Client: The target is the CBM6 carbohydrate-binding domain of endo-1,4-beta-xylanase A from Thermoclostridium stercorarium. Its site spans several strands and the neighboring loops, and the binder is an antibody Fv.

Target sequence: SNIQAEDYDSSYGPNLQIFSLPGGGSAIGYIENGYSTTYKNIDFGDGATSVTARVATQNATTIQVRLGSPSGTLLGTIYVGSTGSFDTYRDVSATISNTAGVKDIVLVFSGPVNVDWFVFS

Starting binder: VH: EVQLVQSGAEVKKPGESLKISCKGSGYTFTHYLIGWVRQMPGKGLEWMGDIGPGEGEITYSEKFKVQVTISADKSISTAYLQWSSLKASDTAMYYCARTLPKKDKYSGRAFAYWGQGTLVTVSS VL: DIVMTQTPLSLSVTPGQPASISCRSSQSLLIKKDDNYLHWYLQKPGQSPQLLIYKASNRASGVPDRFSGSGSGTDFTLKISRVEAEDVGVYYCSQTVTRTSTFGQGTKVEIK

This is the structural model for those sequences.
Amino acid sequence: SNIQAEDYDSSYGPNLQIFSLPGGGSAIGYIENGYSTTYKNIDFGDGATSVTARVATQNATTIQVRLGSPSGTLLGTIYVGSTGSFDTYRDVSATISNTAGVKDIVLVFSGPVNVDWFVFS
Amino acid sequence: EVQLVQSGAEVKKPGESLKISCKGSGYTFTHYLIGWVRQMPGKGLEWMGDIGPGEGEITYSEKFKVQVTISADKSISTAYLQWSSLKASDTAMYYCARTLPKKDKYSGRAFAYWGQGTLVTVSS
Amino acid sequence: DIVMTQTPLSLSVTPGQPASISCRSSQSLLIKKDDNYLHWYLQKPGQSPQLLIYKASNRASGVPDRFSGSGSGTDFTLKISRVEAEDVGVYYCSQTVTRTSTFGQGTKVEIK
Repeated sequence: SNIQAEDYDSSYGPNLQIFSLPGGGSAIGYIENGYSTTYKNIDFGDGATSVTARVATQNATTIQVRLGSPSGTLLGTIYVGSTGSFDTYRDVSATISNTAGVKDIVLVFSGPVNVDWFVFS
Repeated sequence: EVQLVQSGAEVKKPGESLKISCKGSGYTFTHYLIGWVRQMPGKGLEWMGDIGPGEGEITYSEKFKVQVTISADKSISTAYLQWSSLKASDTAMYYCARTLPKKDKYSGRAFAYWGQGTLVTVSS
Repeated sequence: DIVMTQTPLSLSVTPGQPASISCRSSQSLLIKKDDNYLHWYLQKPGQSPQLLIYKASNRASGVPDRFSGSGSGTDFTLKISRVEAEDVGVYYCSQTVTRTSTFGQGTKVEIK
């Protein structure tokens, strides 16, 4: 049920990179303000009100969760505090608008952050 | 035409500082990683690190992360490699290189364009 | 760091004959089922390195079709179908599968 961040269907980000993590799995990074990743056909089932993302970042930043497109309806914002480095991952959660059924989801970034996976619940 | 032009050869003494440069032209500087690669005399290539010059995200080789500083000034499309205190063992050719364009889903971080190299000689 | 091991370290080839260089990594370079973050470079005498093959099998722009790359996971091969005099130099593999990158030790190719 975890959505792997590198499994986007499309993206905007001239310098967006994918890389493996030492403990297994993969992440996206080298992200800048205005980058986005799109994940099609996410099944929210009967509804989800929360998102949790596993992230690493040097400086505090945000990740917006939007419907359909980078300018679509904002479901919620993940506020990511510094994790101490781009190699130090933590789980961070945020509330989203109740969302049900099958939707396309877009993450919109405001600055550098590495993302391993995210999940709705 | 994409070009990476590096600063000229340097002859230094141990303990001196040094900052060498790599100026990019013919492309949007902030859209590509710039990496630094060392080649000691008669030896192979060693990746030192890279920088995303738009937001300044830097990755260092573990070997080099306390020995050099990588930086960039996007206003003049220039990346830098810097030592605070040179050692004789820093004698080498240093290359900067730029990555391939990212495609829709994945980048490879392969270095498609290379500077001409900067020879740094450190001796008493 | 991921160790990249090239074989052979030196190769003498008669002009017009094929050549093959192996690169093995200490860890898988595969992301997902199809993407191998393994690249090949050539450094001709007195020159900067140049990219030949990226992501295991994709030929870089301007690289002749006599160069091909194959392999997956930990075992990769660069092949030159017919070696020419201009192909002399040192060939390197490299990986970018993790945030850090590493090069192989190089394979020197000479004409003989």

Consultant: Every effect on binding described here, like every structure, comes from computation rather than experiment. Numbering is sequential along each chain; binder residues carry VH or VL, and unprefixed residues are the target's.

Client: What happens with VH D to I at position 50 and VH D to F at position 104?

Consultant: VH D50 hydrogen-bonds to Y30, and VH D104 grazes Y8. The calculation strongly disfavors this design. No reliable pose emerges; isoleucine cannot make that hydrogen bond, but either mutation could be responsible.

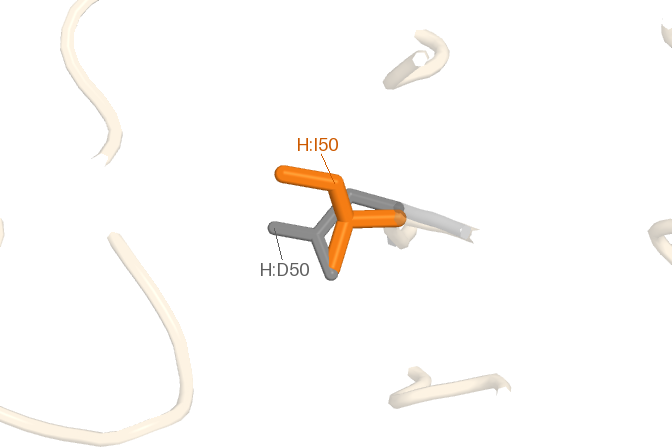
VH D to I at position 50, with no target residue near enough to draw; close-ups show old side chains gray, new ones orange and target residues blue. Each close-up shows one of several predicted models, with close polar atoms joined by dashes; the text goes by what most predictions agree on, which may be fewer bonds.

Client: And VH D to T at position 104 with VL R to L at position 99?

Consultant: VH D104 brushes Y8, while VL R99 lies against F19 and F86 and forms a salt bridge with D87. The pair is predicted to destabilize the complex greatly. The binder's placement is too uncertain to explain why.

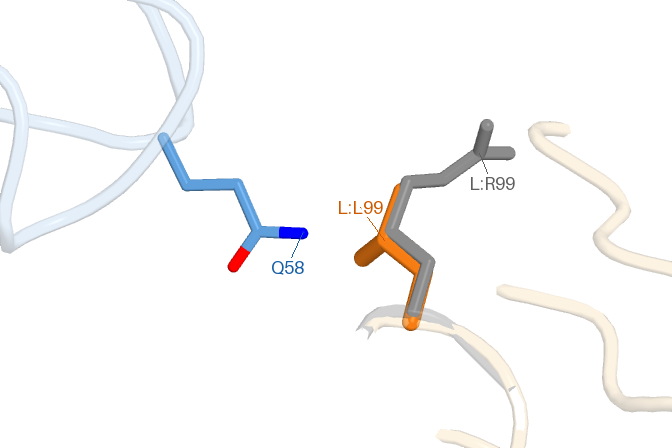
VL R to L at position 99, with target Q58.

Client: What about VH D to Q at position 50 and VH S to W at position 107?

Consultant: The old residues hydrogen-bond to Y30 and Q17, respectively. This design is disfavored. Glutamine keeps the Y30 bond, and tryptophan covers Q17, I18 and F19, so added bulk may not repay the lost polar contact or charge.

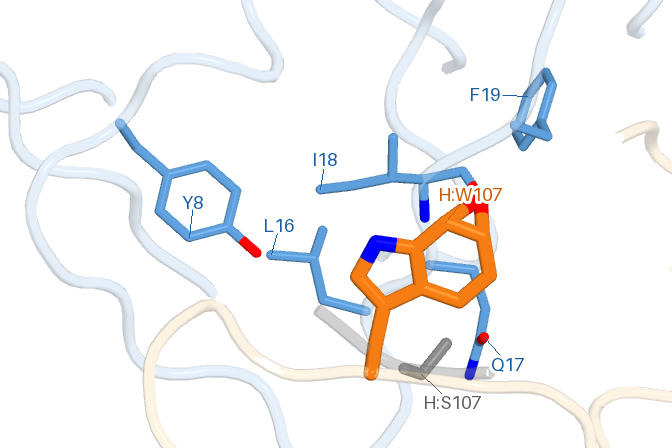
VH S to W at position 107, with target Q17, I18 and F19.

Client: Take VL I to H at position 31 and VL R to K at position 99.

Consultant: VL I31 touches I18 and F19; VL R99 contacts F19, F86 and D87. The mutations probably destabilize the modelled complex. The pose changes and neither replacement holds a contact, suggesting that packing around F19 helps seat VL.

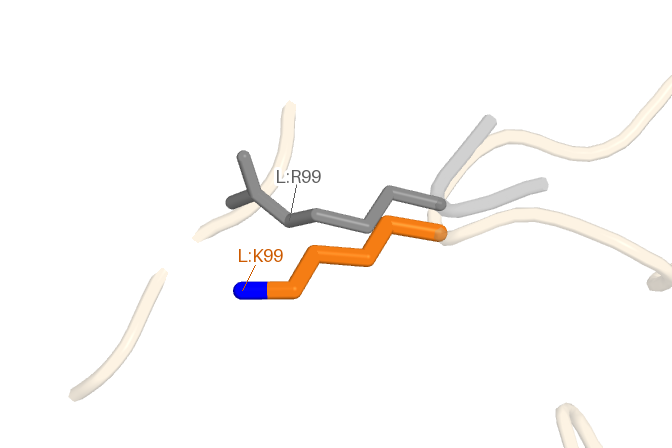
VL R to K at position 99, with no target residue near enough to draw.

Client: How do VH K to Y at position 105 and VH S to N at position 107 fare?

Consultant: VH K105 rests on Y8 and bonds to it through its backbone; VH S107 bonds to Q17. The calculation probably disfavors the pair. Tyrosine moves to G13 and P14, asparagine has no lasting contact, and VL K32 loses its D7 salt bridge, perhaps because the loops resettle.

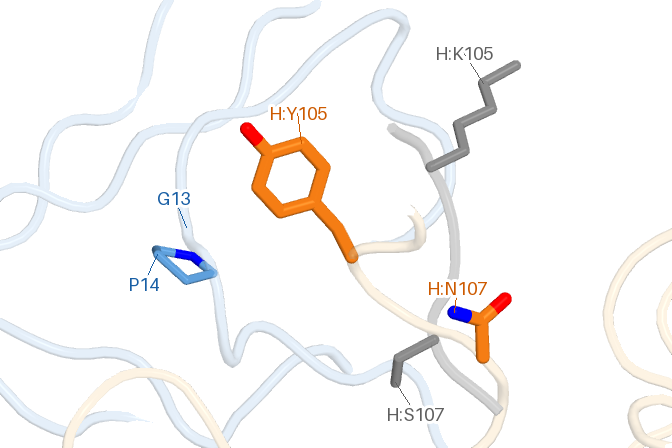
VH K to Y at position 105 and S to N at position 107, with target G13 and P14.

Client: Consider VH L to Q at position 33 with VL V to Q at position 97.

Consultant: VH L33 touches N15, Q17 and Y30, and VL V97 pairs backbones with S20. A large destabilization is predicted. The glutamines bond to N15 and S20, but VH D50 loses its Y30 bond and VH E55 its packing, losses that may outweigh the gains.

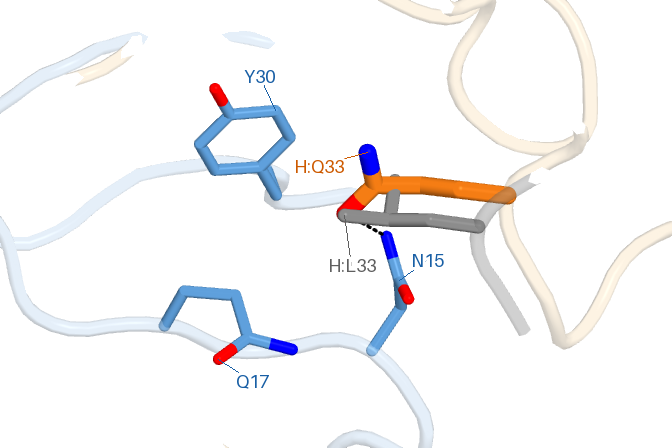
VH L to Q at position 33, with target N15, Q17 and Y30.

Client: What of VH Y to H at position 32 with VL R to L at position 99?

Consultant: VH Y32 skims N15, and VL R99 meets F19, F86 and D87. This design is probably disfavored. In an altered pose, histidine just reaches Q17 and leucine finds no stable partner, so losing the arginine's contacts may matter here.

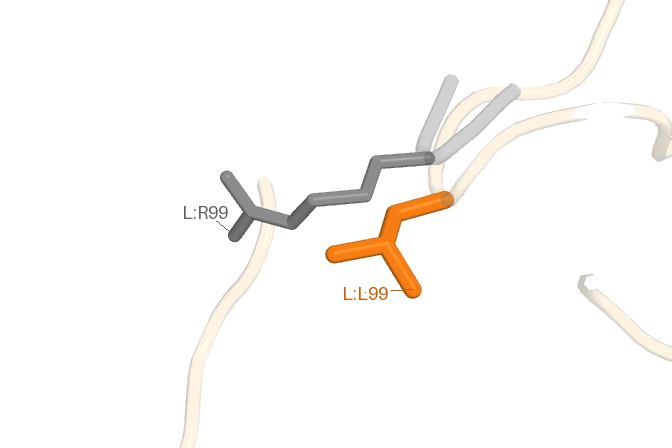
VL R to L at position 99, with no target residue near enough to draw.

Client: And VH L to T at position 33 with VH Y to I at position 106?

Consultant: VH L33 sits against N15, Q17 and Y30, and VH Y106 against I18. Predicted stability is about unchanged. Threonine keeps the backbone bond to N15 and adds its own, while isoleucine spans L16, Q17 and I18. These gains may offset the loss of VH D50's bond to Y30.

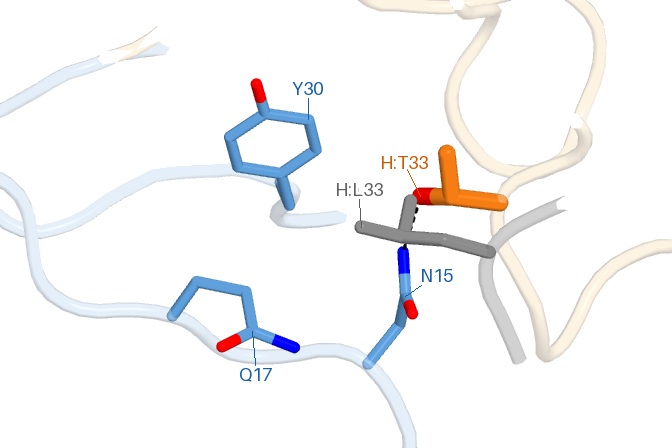
VH L to T at position 33, with target N15, Q17 and Y30.

Client: Suppose VH E to Y at position 55 accompanies VH Y to I at position 106.

Consultant: VH E55 touches P112 and the like-charged E32; VH Y106 touches I18. The calculation has no real preference. The new tyrosine lies along E32, N33 and P112, but isoleucine disengages, possibly cancelling any relief from charge repulsion.

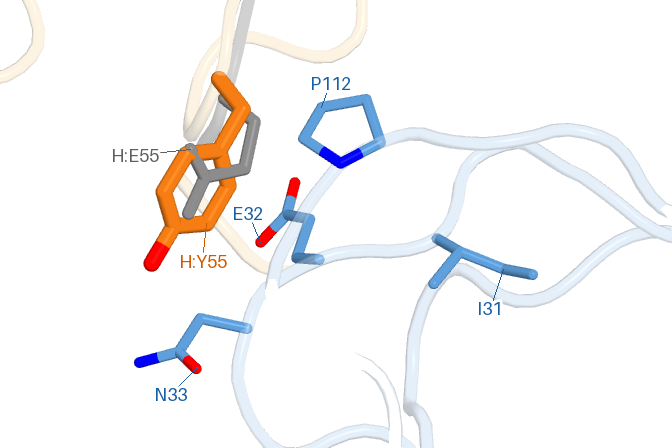
VH E to Y at position 55, with target E32, N33 and P112.

Client: What about VH E to D at position 55 and VH K to G at position 102?

Consultant: VH E55 meets E32 and P112; VH K102 bonds to S11 and leans on P14 and L16. This pair is heavily disfavored, with no dependable pose. Glycine removes the side chain and might loosen CDR-H3, though the aspartate may contribute.

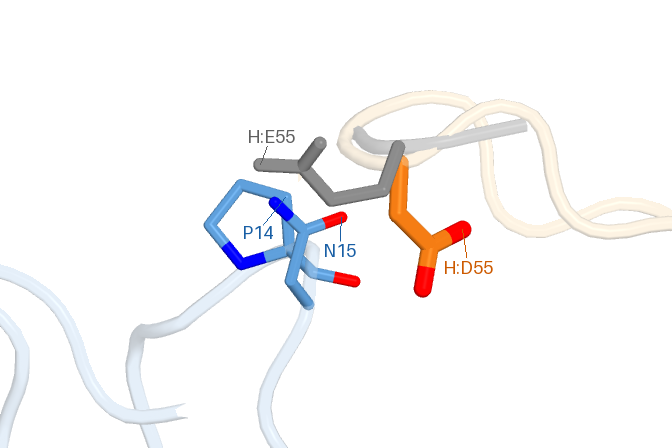
VH E to D at position 55, with target P14 and N15.

Client: How about VH H to N at position 31 and VH E to Q at position 57?

Consultant: VH H31 touches P14; VH E57 bonds to Y30's backbone and rests against Y30 and F86. The design is predicted to stabilize the complex and replaces the start as the parent sequence. Both replacements keep the packing, while VH E55 and VH K105 gain bonds to the backbones of N33 and E6. Removing a charge near an acidic surface may help, but neither mutation is isolated.

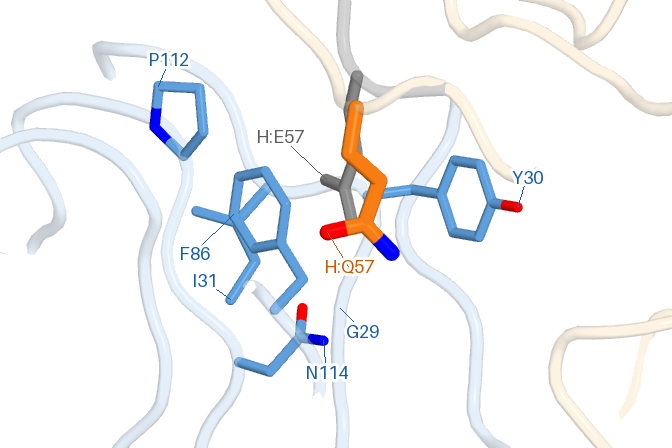
VH E to Q at position 57, with target Y30, F86, P112 and N114.

Client: From that parent sequence, what do VH T to W at position 59 and VH Y to N at position 106 do?

Consultant: VH T59 hydrogen-bonds to Y30, and VH Y106 contacts I18. The calculation disfavors the change. Asparagine retains I18 and tryptophan reaches D87, but VH positions 50 and 59 both lose their Y30 bonds, a plausible cause.

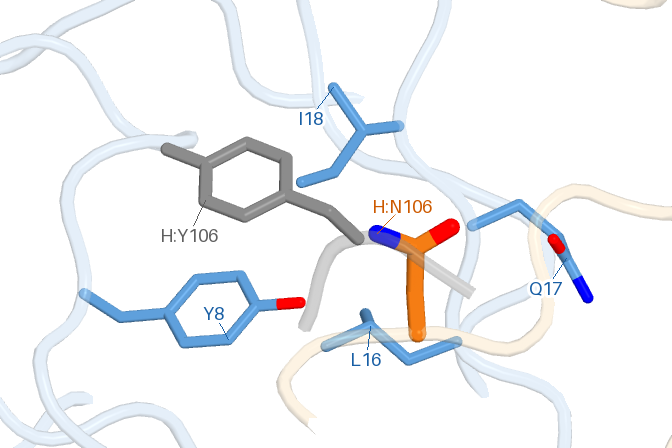
VH Y to N at position 106, with target Y8, L16, Q17 and I18.

Client: And VH Y to F at position 32 with VH F to L at position 111?

Consultant: VH Y32 only grazes N15, and VH F111 has no persistent target contact. The pair is slightly favored and joins the parent sequence. Leucine stays off the target, while the backbones of VH F32 and VH T30 now bond to N15, suggesting a subtle settling of CDR-H1.

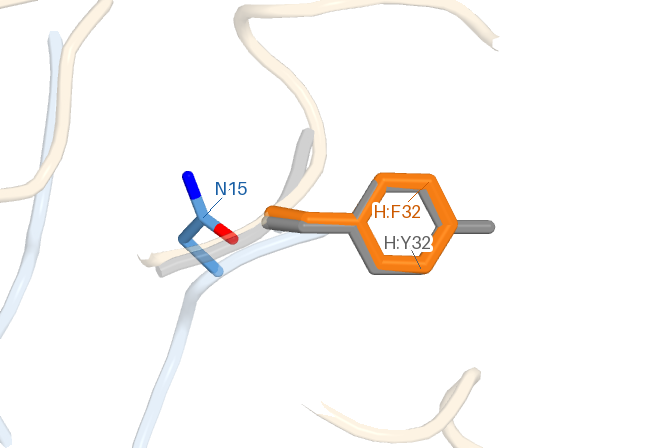
VH Y to F at position 32, with target N15.

Client: Take VH S to N at position 107 with VL R to L at position 99.

Consultant: VH S107 has no steady partner in this parent sequence; VL R99 still meets F19, F86 and D87. The prediction is essentially neutral. Asparagine stays unengaged, and leucine settles against F19 and Y30, perhaps compensating for the lost salt bridge.

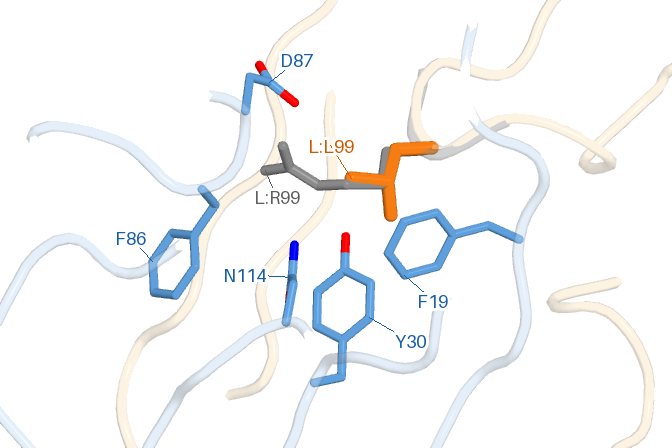
VL R to L at position 99, with target F19, Y30, F86 and D87.

Client: What if VL D to N at position 35 accompanies VL R to L at position 99?

Consultant: VL D35 holds no target contact, and VL R99 has those same partners. A slight stabilization is predicted, and both mutations enter the parent sequence. Leucine again meets F19 and Y30. Asparagine makes no lasting contact, so contacts do not explain the edge; less negative charge may help.

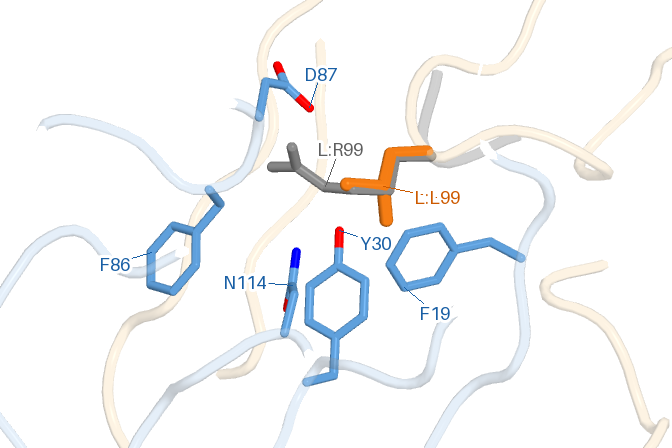
VL R to L at position 99, with target F19, Y30, F86 and D87.

Client: How do VL I to D at position 31 and VL Y to Q at position 37 compare?

Consultant: VL I31 lies on I18 and F19, and VL Y37 brushes I18. The design is neither favored nor disfavored, and the parent sequence stays. Both replacements disengage and VH L33 gains Q17, but the contacts do not clearly explain this tolerance.

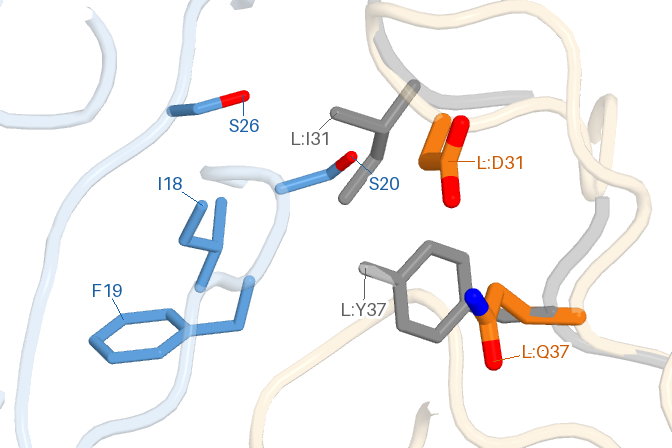
VL I to D at position 31 and Y to Q at position 37, with target I18, F19, S20 and S26.

Client: Consider VH D to Q at position 50 and VH K to F at position 105.

Consultant: VH D50 bonds to Y30; VH K105 bonds to the E6 and Y8 backbones and touches Y8 and I18. These mutations are predicted to destabilize the complex. Glutamine keeps Y30, and phenylalanine lies along D7, Y8 and D9. That acidic stretch may prefer lysine, though VH Q57 also loses bonds to Y30 and N114.

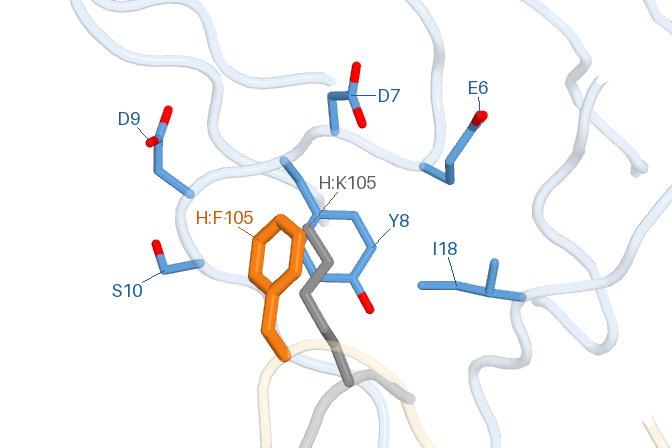
VH K to F at position 105, with target E6, D7, Y8 and D9.

Client: What about VH K to Y at position 102 and VL K to S at position 32?

Consultant: VH K102 bonds to the G13 and L16 backbones, and VL K32 forms salt bridges with E6 and D7. The calculation strongly disfavors this pair. Tyrosine bonds to Y8 and touches P14 and L16, but serine scarcely reaches D7. Losing the lysines' polar contacts is the likely cost.

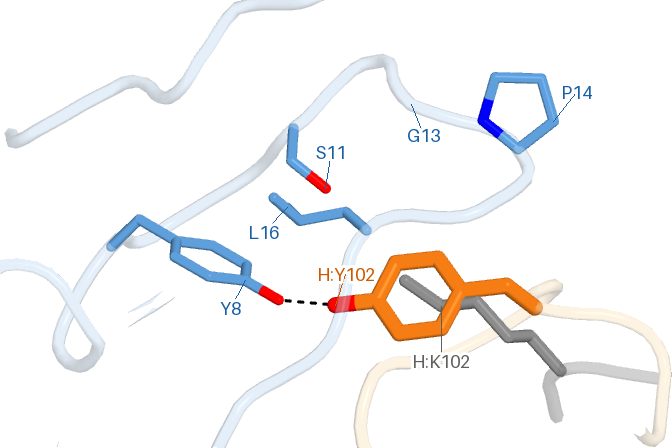
VH K to Y at position 102, with target Y8, G13, P14 and L16.

Client: Which design comes out best overall?

Consultant: The one carrying VH N31, VH F32, VH Q57, VH L111, VL N35 and VL L99, which the calculation strongly favors over the start.

Its sequence: VH: EVQLVQSGAEVKKPGESLKISCKGSGYTFTNFLIGWVRQMPGKGLEWMGDIGPGEGQITYSEKFKVQVTISADKSISTAYLQWSSLKASDTAMYYCARTLPKKDKYSGRALAYWGQGTLVTVSS VL: DIVMTQTPLSLSVTPGQPASISCRSSQSLLIKKDNNYLHWYLQKPGQSPQLLIYKASNRASGVPDRFSGSGSGTDFTLKISRVEAEDVGVYYCSQTVTLTSTFGQGTKVEIK

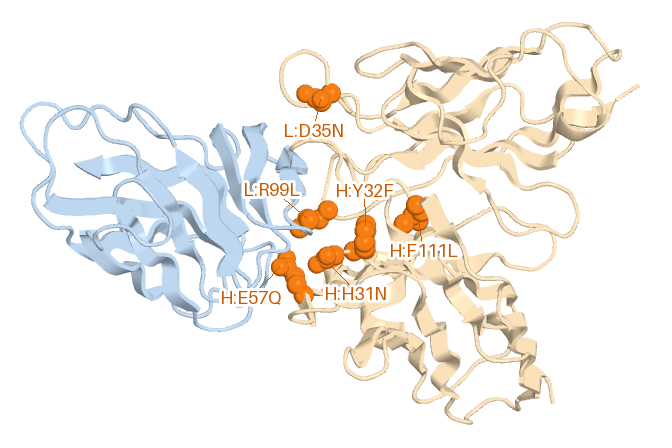
The whole final complex, with the target pale blue, the binder pale orange and side chains that differ from the start as orange spheres.

Client: So what does this target want from a binder?

Consultant: The predictions favor surrounding Y30 with modestly sized hydrogen-bonding side chains: VH D50, VH T59 and a neutral VH Q57, which also reaches N114. N15 is held by the backbones of VH T30, VH F32 and VH L33, so loop shape appears important there. Lysines suit the stretch from E6 to L16, with VL K32 pairing with the acids and VH K102 and VH K105 bonding to the target backbone.

Nonpolar packing on I18 and F19 comes from VH Y106, VL I31 and VL L99, though it looks more negotiable. That leucine depends on context: it appears in disfavored or probably disfavored pairs on the starting sequence, and in neutral or slightly favored pairs later.

The predictions argue against removing those lysines, replacing VH D50, or placing tryptophan at VH positions 59 or 107. Because the mutations come in pairs, these preferences remain inferences, and each new contact should be weighed against those it displaces.